# Editing a nanobody against SufBD

The target is SufBD protein from Bacillota, possibly a single domain of it: MDRLSDMLDSDNSYIRTRRLTLLAYNAKWDKDYKIDEVIDKYLKHITDVKLITARQCIKLLPIIAKHKPELKSDILSKLHKADISIYEDSMQSLVYKDIQKSLKVIQKS

The starting binder is a 113-residue nanobody (VHH): DVQLQASGGGSVQAGGSLRLSCVASQNIDKFINLGWYRQVPGSQRERVALIQLGSTFYAGSVEGRFTISRDNAKNSIYLQMNNLKPEDSAVYYCRAVSDRGYWGQGTQVTVSS

Modelled complex:
Amino acid sequence: MDRLSDMLDSDNSYIRTRRLTLLAYNAKWDKDYKIDEVIDKYLKHITDVKLITARQCIKLLPIIAKHKPELKSDILSKLHKADISIYEDSMQSLVYKDIQKSLKVIQKS
Amino acid sequence: DVQLQASGGGSVQAGGSLRLSCVASQNIDKFINLGWYRQVPGSQRERVALIQLGSTFYAGSVEGRFTISRDNAKNSIYLQMNNLKPEDSAVYYCRAVSDRGYWGQGTQVTVSS
């Protein structure tokens, strides 16, 4: 497994969050399909153990879907199937709103 | 303030069926998720079934046997429990989450051999 995949699985949430962000903002130029290769690992962070990382992942997904339309269906499916009941009750509403906003943006584009 | 009233528990022989109901005091459309949990004495409550964003989630031990559903017009959620086993015996609680979590008072399910 290459270093890109390892950084997404890092025990350090700052490393995971930074890698998610860099991948999304480079989606426009992903001619070598690097995002496609790691998309399953990327999408598992929709329910990252760290709330901040999960929220950032969810908010970045519209950028990926815009520039990688072949991944749109998988992204929508994983957002719909995200089990956010793992978070504290008061925090679930924040993640829920993020999911709904990203779904709307992806579905309208 | 939301009140949840669970009902439908009882005693049944193994292989039998029961349908649990939970009536909310407010429209259930407002909740992020709706679920059923169960607890045996001395253990933590475990999630049995959940509805969220139109998706359903089940504990592996009940998948294929239990079905969660909702009726918005009646402000109710249900748990259809088929092919019941003695290990399904527990107090069953409904739960609803919005900005905070709400629990029902529970209904006892007892499955005899």

The site is a stretch of helix and loop from target His80 to Tyr96. Numbering is sequential along each chain, not by an antibody scheme.

At the start, binder Arg47 and Arg95 form salt bridges with target Asp83 and Asp89, respectively. Hydrogen bonds run from binder Arg47 to target Ser85 and from binder Asn33 to target Gln92, with others from binder Gln52, Ser55 and Gly101. Binder Ile32, Leu53, Phe57 and Val97 supply nonpolar packing.

All structures and outcomes here come from computation, not from experiment. Each candidate is built on the best design so far, called the current lead, and its edits are kept only if it scores above that lead.

## Ser55Thr + Phe57Val

Q: What happens when Ser55Thr + Phe57Val puts two branched side chains into CDR2?

A: The candidate scores below the starting design. In that design, binder Ser55 hydrogen-bonds to the backbone of target His80, and Phe57 lies against target Lys81 and Asp83. Valine may be too short to replace the ring, but no reliable pose emerges to confirm this.

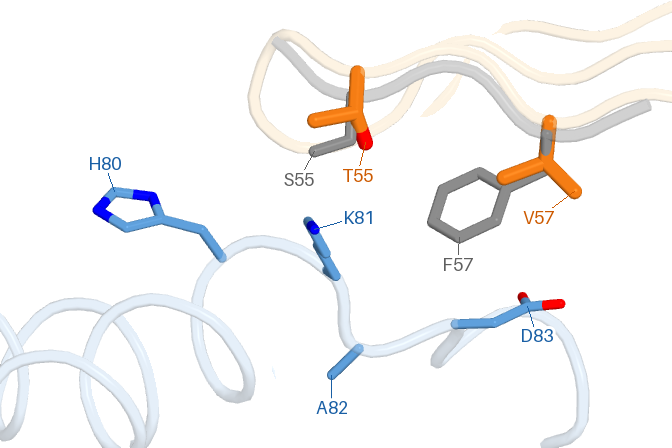
Phe57Val and Ser55Thr near target His80, Lys81 and Asp83, with old side chains gray, new ones orange and target residues blue. These views use one predicted model apiece and draw its polar contacts as dashes; only those that persist from model to model count as bonds in the text.

## Ile32Leu + Gly101Glu

Q: How does Ile32Leu + Gly101Glu, an isomer swap in CDR1 and a new acid in CDR3, fare?

A: It is predicted to diminish binding sharply, and its placement is uncertain. In the lead, binder Ile32 rests on target Ser93 and Tyr96, while the Gly101 backbone hydrogen-bonds to target Asp89. Glutamate could repel that aspartate, though leucine's different shape may also matter.

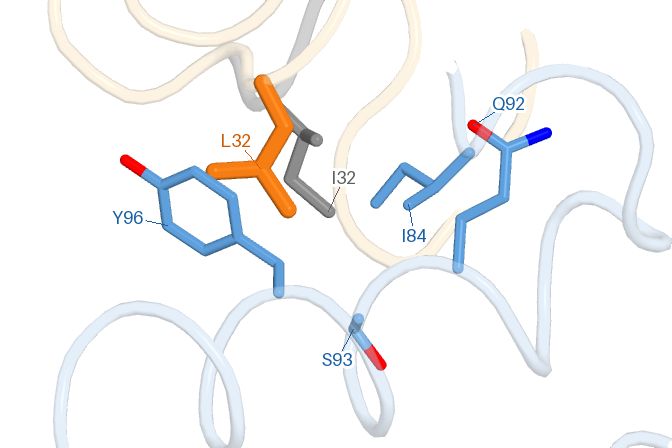
Ile32Leu overlaid on the earlier pose, beside target Ile84, Gln92, Ser93 and Tyr96.

## Leu53Ala + Arg95His

Q: What comes of shortening side chains in CDR2 and CDR3 with Leu53Ala + Arg95His?

A: The pair is computed to be favorable, and this candidate becomes the current lead. Binder Ala53 still contacts target Tyr96, so leucine's extra bulk appears dispensable. At binder position 95, the salt bridge to target Asp89 becomes a hydrogen bond, and the Gly101 backbone loses its bond to the same aspartate. Compact histidine may fit more comfortably, but the contacts alone do not explain the gain.

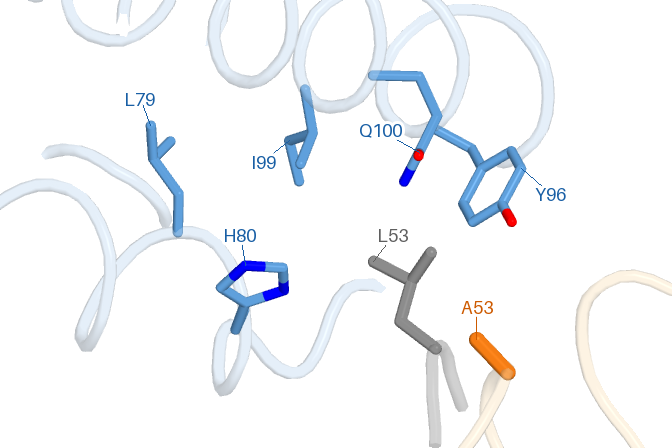
Leu53Ala with target His80, Tyr96 and Ile99.

## Gln52Tyr + Val97Ser

Q: What does Gln52Tyr + Val97Ser do, with a ring in CDR2 and a small polar group in CDR3?

A: It scores far below the current lead and yields no dependable pose. Binder Gln52 ordinarily hydrogen-bonds to the backbone of target Ala82 and Ile84 and leans on Ile84, while Val97 sits against target Asp89 and Gln92. Tyrosine probably cannot reproduce the amide's bonds, and serine offers less packing surface.

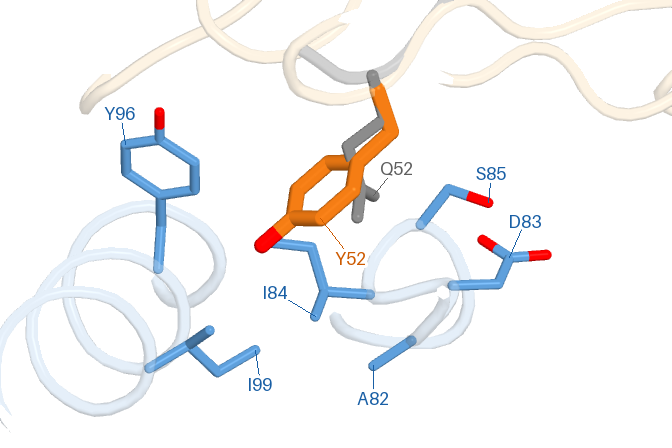
Gln52Tyr superimposed on the earlier pose, near target Ala82, Asp83 and Ile84.

## Ile32Thr + Arg100Tyr

Q: Where does Ile32Thr + Arg100Tyr, in CDR1 and CDR3, land?

A: Far below the current lead, with no trustworthy placement. Binder Arg100 only grazes target Asp89 and Ser90, though its charge may complement the acid. Threonine makes binder position 32 smaller and more polar, which plausibly weakens packing against target Ser93 and Tyr96.

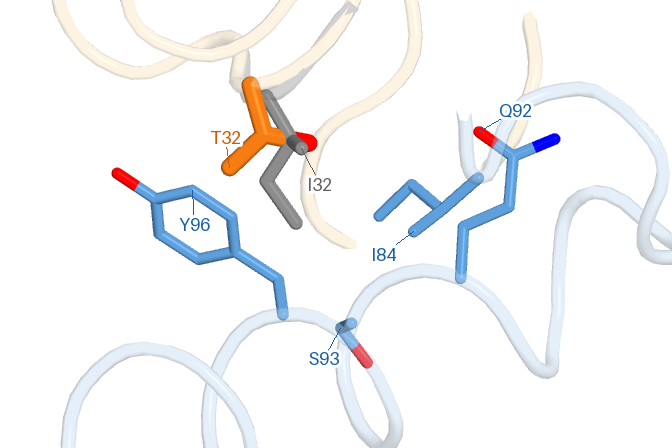
Ile32Thr laid over the earlier pose, with target Gln92, Ser93 and Tyr96.

## Leu50Phe + Ser98Gly

Q: Leu50Phe + Ser98Gly adds bulk to CDR2 and removes it from CDR3. With what result?

A: The change is computed to be unfavorable. Binder position 50 loses a faint contact with target Asp83, and position 98 loses one with target Asp89, leaving them brushing Ser85 and Ser93, respectively. The hydrogen bond from binder Asn33 to target Gln92 also disappears, suggesting that edits at the margin can shift the interface elsewhere.

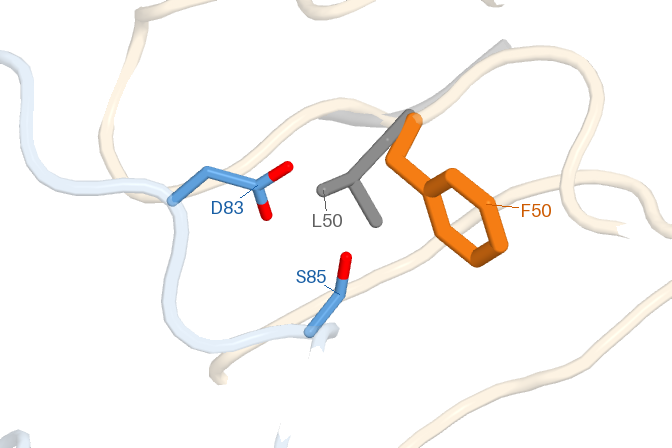
Leu50Phe beside target Asp83 and Ser85.

## Val97Lys + Gly101Asn

Q: How does CDR3 respond to the larger, polar residues of Val97Lys + Gly101Asn?

A: Predicted binding falls steeply. Binder Val97 lies against target Asp89 and Gln92, and Gly101 just reaches Asp89. Lysine could in principle pair with that acid, but no convincing complex forms in the model. The space may suit only compact residues.

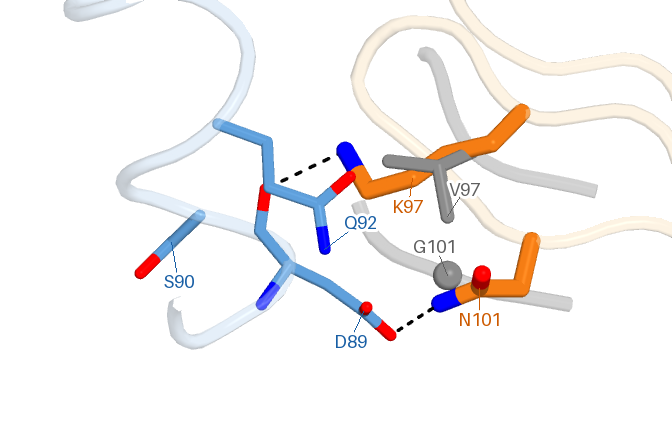
Val97Lys and Gly101Asn near target Asp89, Ser90 and Gln92.

## Ser55Thr + Asp99Gly

Q: What follows when Ser55Thr + Asp99Gly adds a methyl to CDR2 and takes an acid from CDR3?

A: The candidate scores below the current lead. Before and after, binder position 55 skims target His80, and position 99 skims target Asp89, Ser90 and Ser93. These contacts leave the drop unexplained, although glycine might loosen the loop.

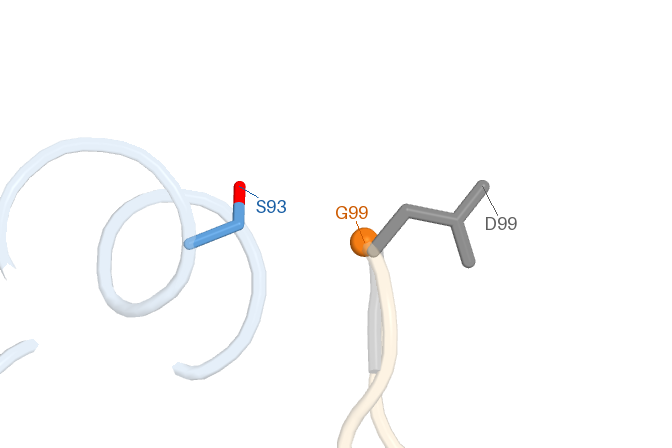
Asp99Gly next to target Ser93.

## Ile32Phe + Ser98Leu

Q: What is the effect of adding nonpolar bulk to CDR1 and CDR3 with Ile32Phe + Ser98Leu?

A: It is predicted to diminish binding. Binder Phe32 keeps isoleucine's contacts with target Ser93 and Tyr96 and extends to Ile84 and Gln92. Binder Leu98 stays near target Ser93 but loses a light touch on Asp89. Broader contact need not mean better fit, and either edit could carry the cost.

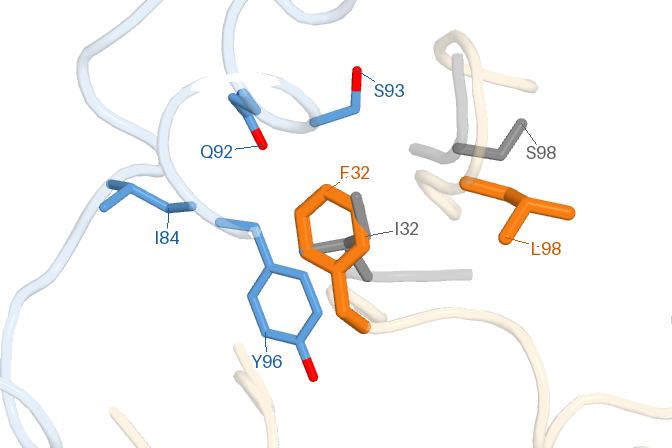
Ile32Phe and Ser98Leu with target Ile84, Gln92, Ser93 and Tyr96.

## Asn33Ser + Val97Thr

Q: How does Asn33Ser + Val97Thr, giving CDR1 and CDR3 a hydroxyl each, compare?

A: It scores far below the current lead. Binder Asn33 hydrogen-bonds to target Gln92, which the shorter serine hardly reaches. Binder Thr97 keeps valine's packing against target Asp89 and Gln92, but puts a hydroxyl in place of a methyl. The lost bond, the added polarity or both may be responsible.

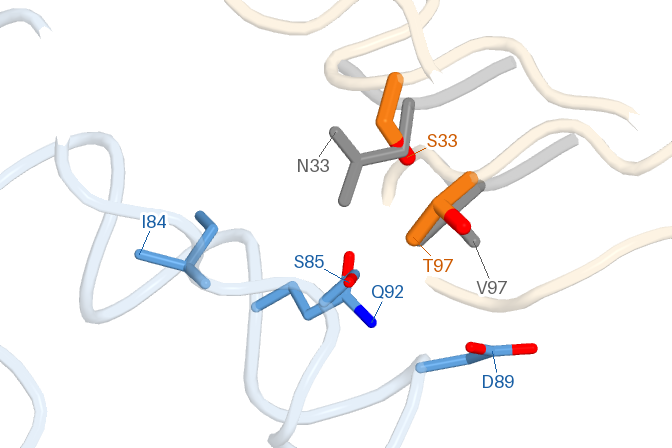
Val97Thr and Asn33Ser near target Ser85, Asp89 and Gln92.

## Gln52Phe + Asp99Asn

Q: What about Gln52Phe + Asp99Asn, a ring in CDR2 and a neutral amide in CDR3?

A: The pair is computed to be strongly unfavorable, and its pose is unresolved. Phenylalanine's side chain cannot make the hydrogen bonds that binder Gln52 offers to target Ala82 and Ile84. That seems a likelier cause than neutralizing binder Asp99, which scarcely meets the target.

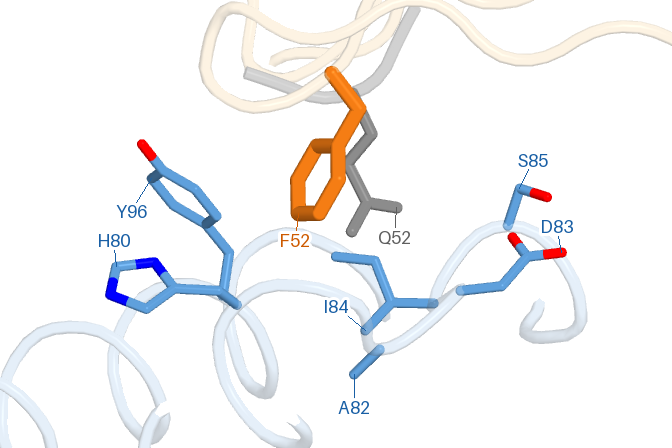
Gln52Phe beside target Ala82, Asp83 and Ile84.

## Phe57Ile + His95Arg

Q: Phe57Ile + His95Arg removes a CDR2 ring and restores the original CDR3 arginine. How does it score?

A: Far below the current lead. Binder Arg95 regains its salt bridge to target Asp89, and the Gly101 backbone bond returns. Binder Ile57 keeps contact with target Asp83 but loses Lys81. The result fits a preference for histidine at 95, though isoleucine's branching may also contribute.

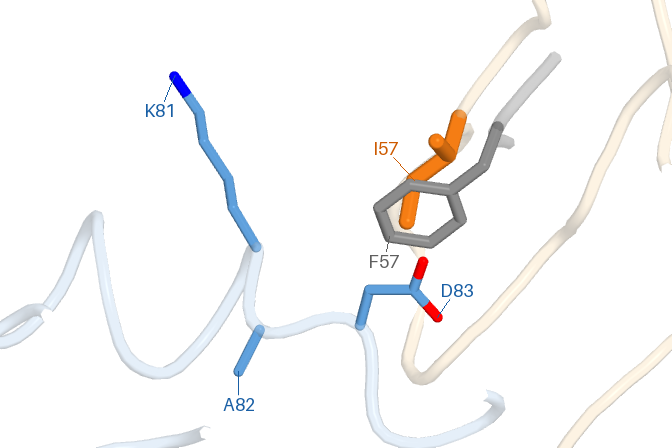
Phe57Ile with target Lys81, Ala82 and Asp83.

## Val97Ser + Asp99Gln

Q: What do two neutral polar residues in CDR3, Val97Ser + Asp99Gln, bring?

A: A large predicted loss of binding, with no settled pose. Binder Asp99 is peripheral, whereas Val97 presses against target Asp89 and Gln92. Serine at 97 has now fared badly with different partner edits, which suggests that valine's packing matters.

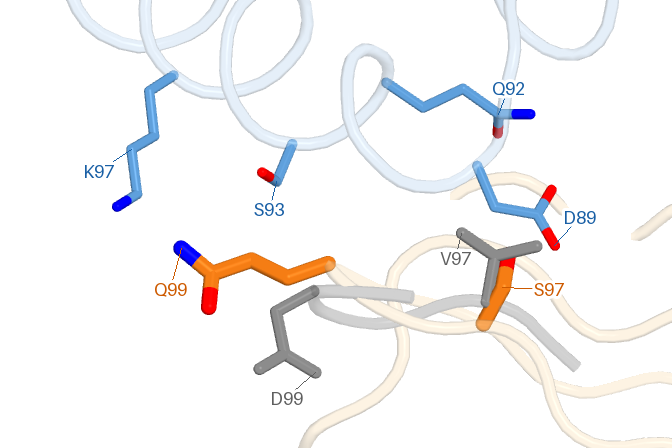
Asp99Gln and Val97Ser near target Asp89, Gln92 and Ser93.

## His95Val + Val97Tyr

Q: Suppose His95Val + Val97Tyr moves the ring two places along CDR3. What then?

A: The candidate scores far below the current lead and cannot be placed reliably. Valine cannot supply binder His95's hydrogen bond to target Asp89. Tyrosine, meanwhile, may crowd the spot beside target Asp89 and Gln92 that binder Val97 fills.

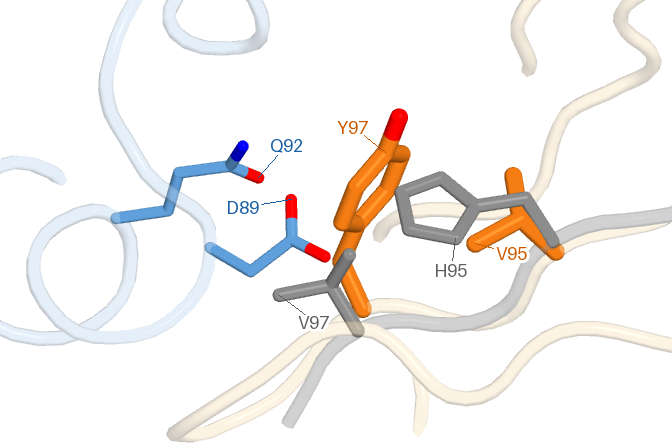
Val97Tyr and His95Val overlaid on the earlier pose, with target Asp89 and Gln92.

## Gln52Val + His95Tyr

Q: How does Gln52Val + His95Tyr, smaller in CDR2 and larger in CDR3, turn out?

A: It is computed to be highly unfavorable, leaving the binding geometry in doubt. Valine lacks the amide that links binder Gln52 to the target backbone. Tyrosine can hydrogen-bond, but may be too long to meet target Asp89 as binder His95 does.

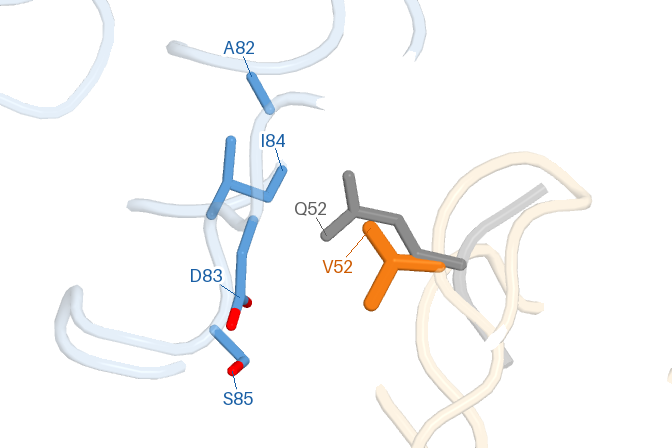
Gln52Val mapped onto the earlier pose, beside target Ala82 through Ser85.

## Phe57Met + Arg100Gly

Q: What happens with Phe57Met + Arg100Gly, a flexible side chain in CDR2 and a glycine in CDR3?

A: The candidate scores about level with the current lead, which stays in place. Binder Met57 holds target Asp83 but loses Lys81, while Gly100 brushes target Asp89 and no longer Ser90. Unless the edits offset each other, neither the ring nor the charge seems essential. Isoleucine at 57 loses Lys81 too, so that loss alone is unlikely to explain its candidate's fall.

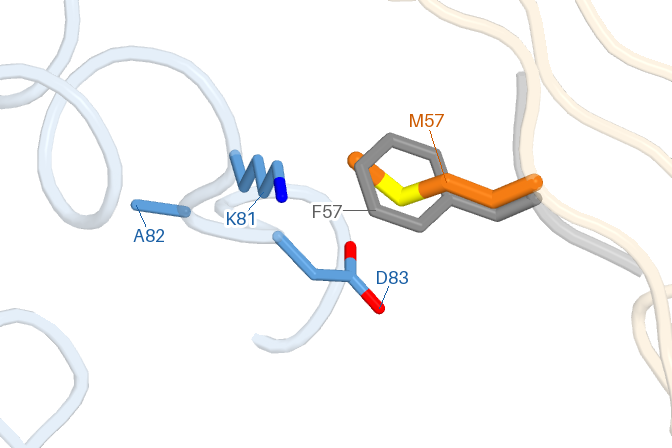
Phe57Met near target Lys81, Ala82 and Asp83.

## Ile32His + Gln52Tyr

Q: What do the polar rings of Ile32His + Gln52Tyr do in CDR1 and CDR2?

A: They are predicted to diminish binding greatly. The edits replace both the binder's nonpolar contact with target Ser93 and Tyr96 and its amide bonded to target Ala82 and Ile84. Both changes may hurt, but without a credible pose the new contacts are unknown.

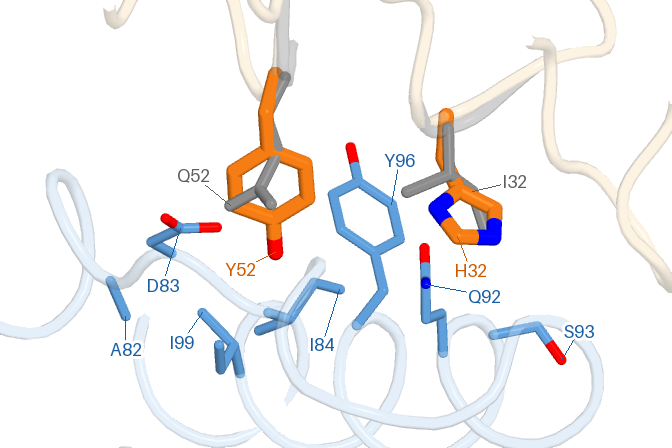
Gln52Tyr and Ile32His set on the earlier pose, with target Ala82, Ile84, Ser93 and Tyr96.

## Leu50Ala + Ser55Ile

Q: Leu50Ala + Ser55Ile redistributes nonpolar bulk within CDR2. Where does it land?

A: It is predicted to boost binding and becomes the current lead. Binder Ala50 gives up leucine's faint contacts with target Asp83 and Ser85, and Ile55, like serine, only grazes target His80. Elsewhere, binder Ile32 gains packing against target Gln92. A smaller residue at 50 may let the binder settle differently, consistent with the drop seen with phenylalanine there, but neither edit is tested alone.

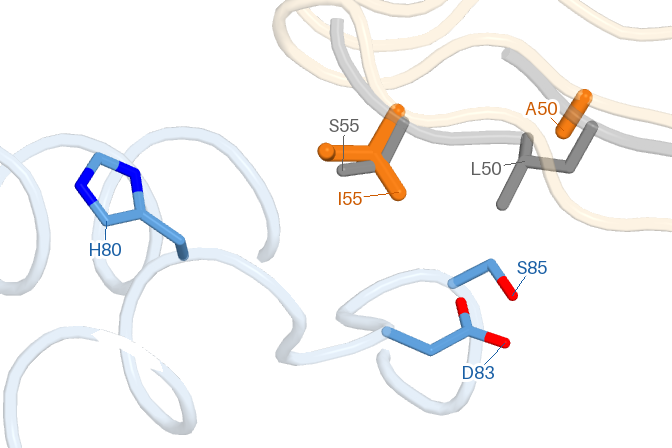
Ser55Ile and Leu50Ala with target His80, Asp83 and Ser85.

## Ser98Ile + Asp99His

Q: What comes of enlarging two CDR3 neighbors with Ser98Ile + Asp99His?

A: The candidate scores below the current lead. A light touch on target Asp89 passes from binder position 98 to 99, and binder Asn33 gains a hydrogen bond to target Ser85. These contacts do not account for the decline.

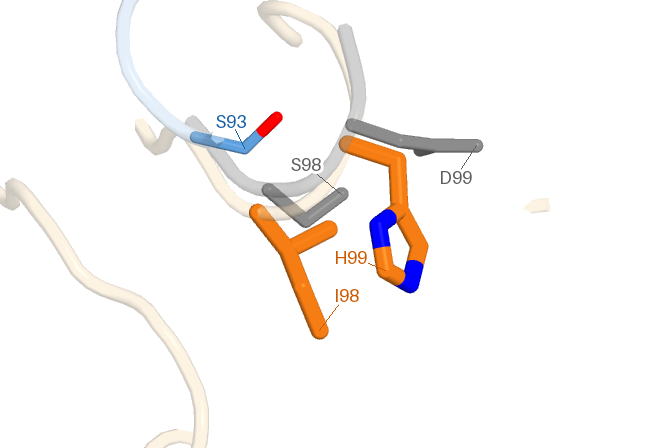
Asp99His and Ser98Ile beside target Ser93.

## The resulting design

The best design carries Leu50Ala + Leu53Ala + Ser55Ile + Arg95His. It scores far above the start, and its interface is predicted with moderate confidence.

Its sequence is: DVQLQASGGGSVQAGGSLRLSCVASQNIDKFINLGWYRQVPGSQRERVAAIQAGITFYAGSVEGRFTISRDNAKNSIYLQMNNLKPEDSAVYYCHAVSDRGYWGQGTQVTVSS

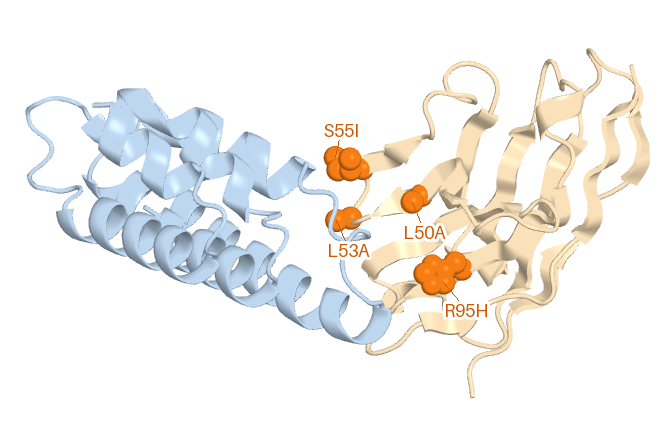
The whole final complex, with the target pale blue, the binder pale orange and side chains that differ from the start as orange spheres.

## What this target wants from a binder

The predictions favor precisely placed polar groups. Binder Gln52 offers an amide to the backbone of target Ala82 and Ile84, and Asn33 offers another to target Gln92. Binder His95 hydrogen-bonds to target Asp89, and both direct comparisons with arginine favor the design carrying histidine. Framework Arg47, never edited, pairs with target Asp83 and Ser85.

Around these, the predictions favor nonpolar side chains of fitting size: binder Ile32 against target Gln92, Ser93 and Tyr96, Val97 against target Asp89 and Gln92, and phenylalanine or perhaps methionine at 57 against target Asp83. Alanines at binder positions 50 and 53 and isoleucine at 55 accompany the gains despite little direct contact.

Because every edit comes paired, advice on single positions remains an inference. The predictions weigh most heavily against replacing binder Gln52 or Val97. They also disfavor candidates that change Ile32, shorten Asn33, put valine or isoleucine at 57, enlarge Gly101, or alter Ser98 or Asp99. An added contact, even a salt bridge, does not by itself promise better predicted binding.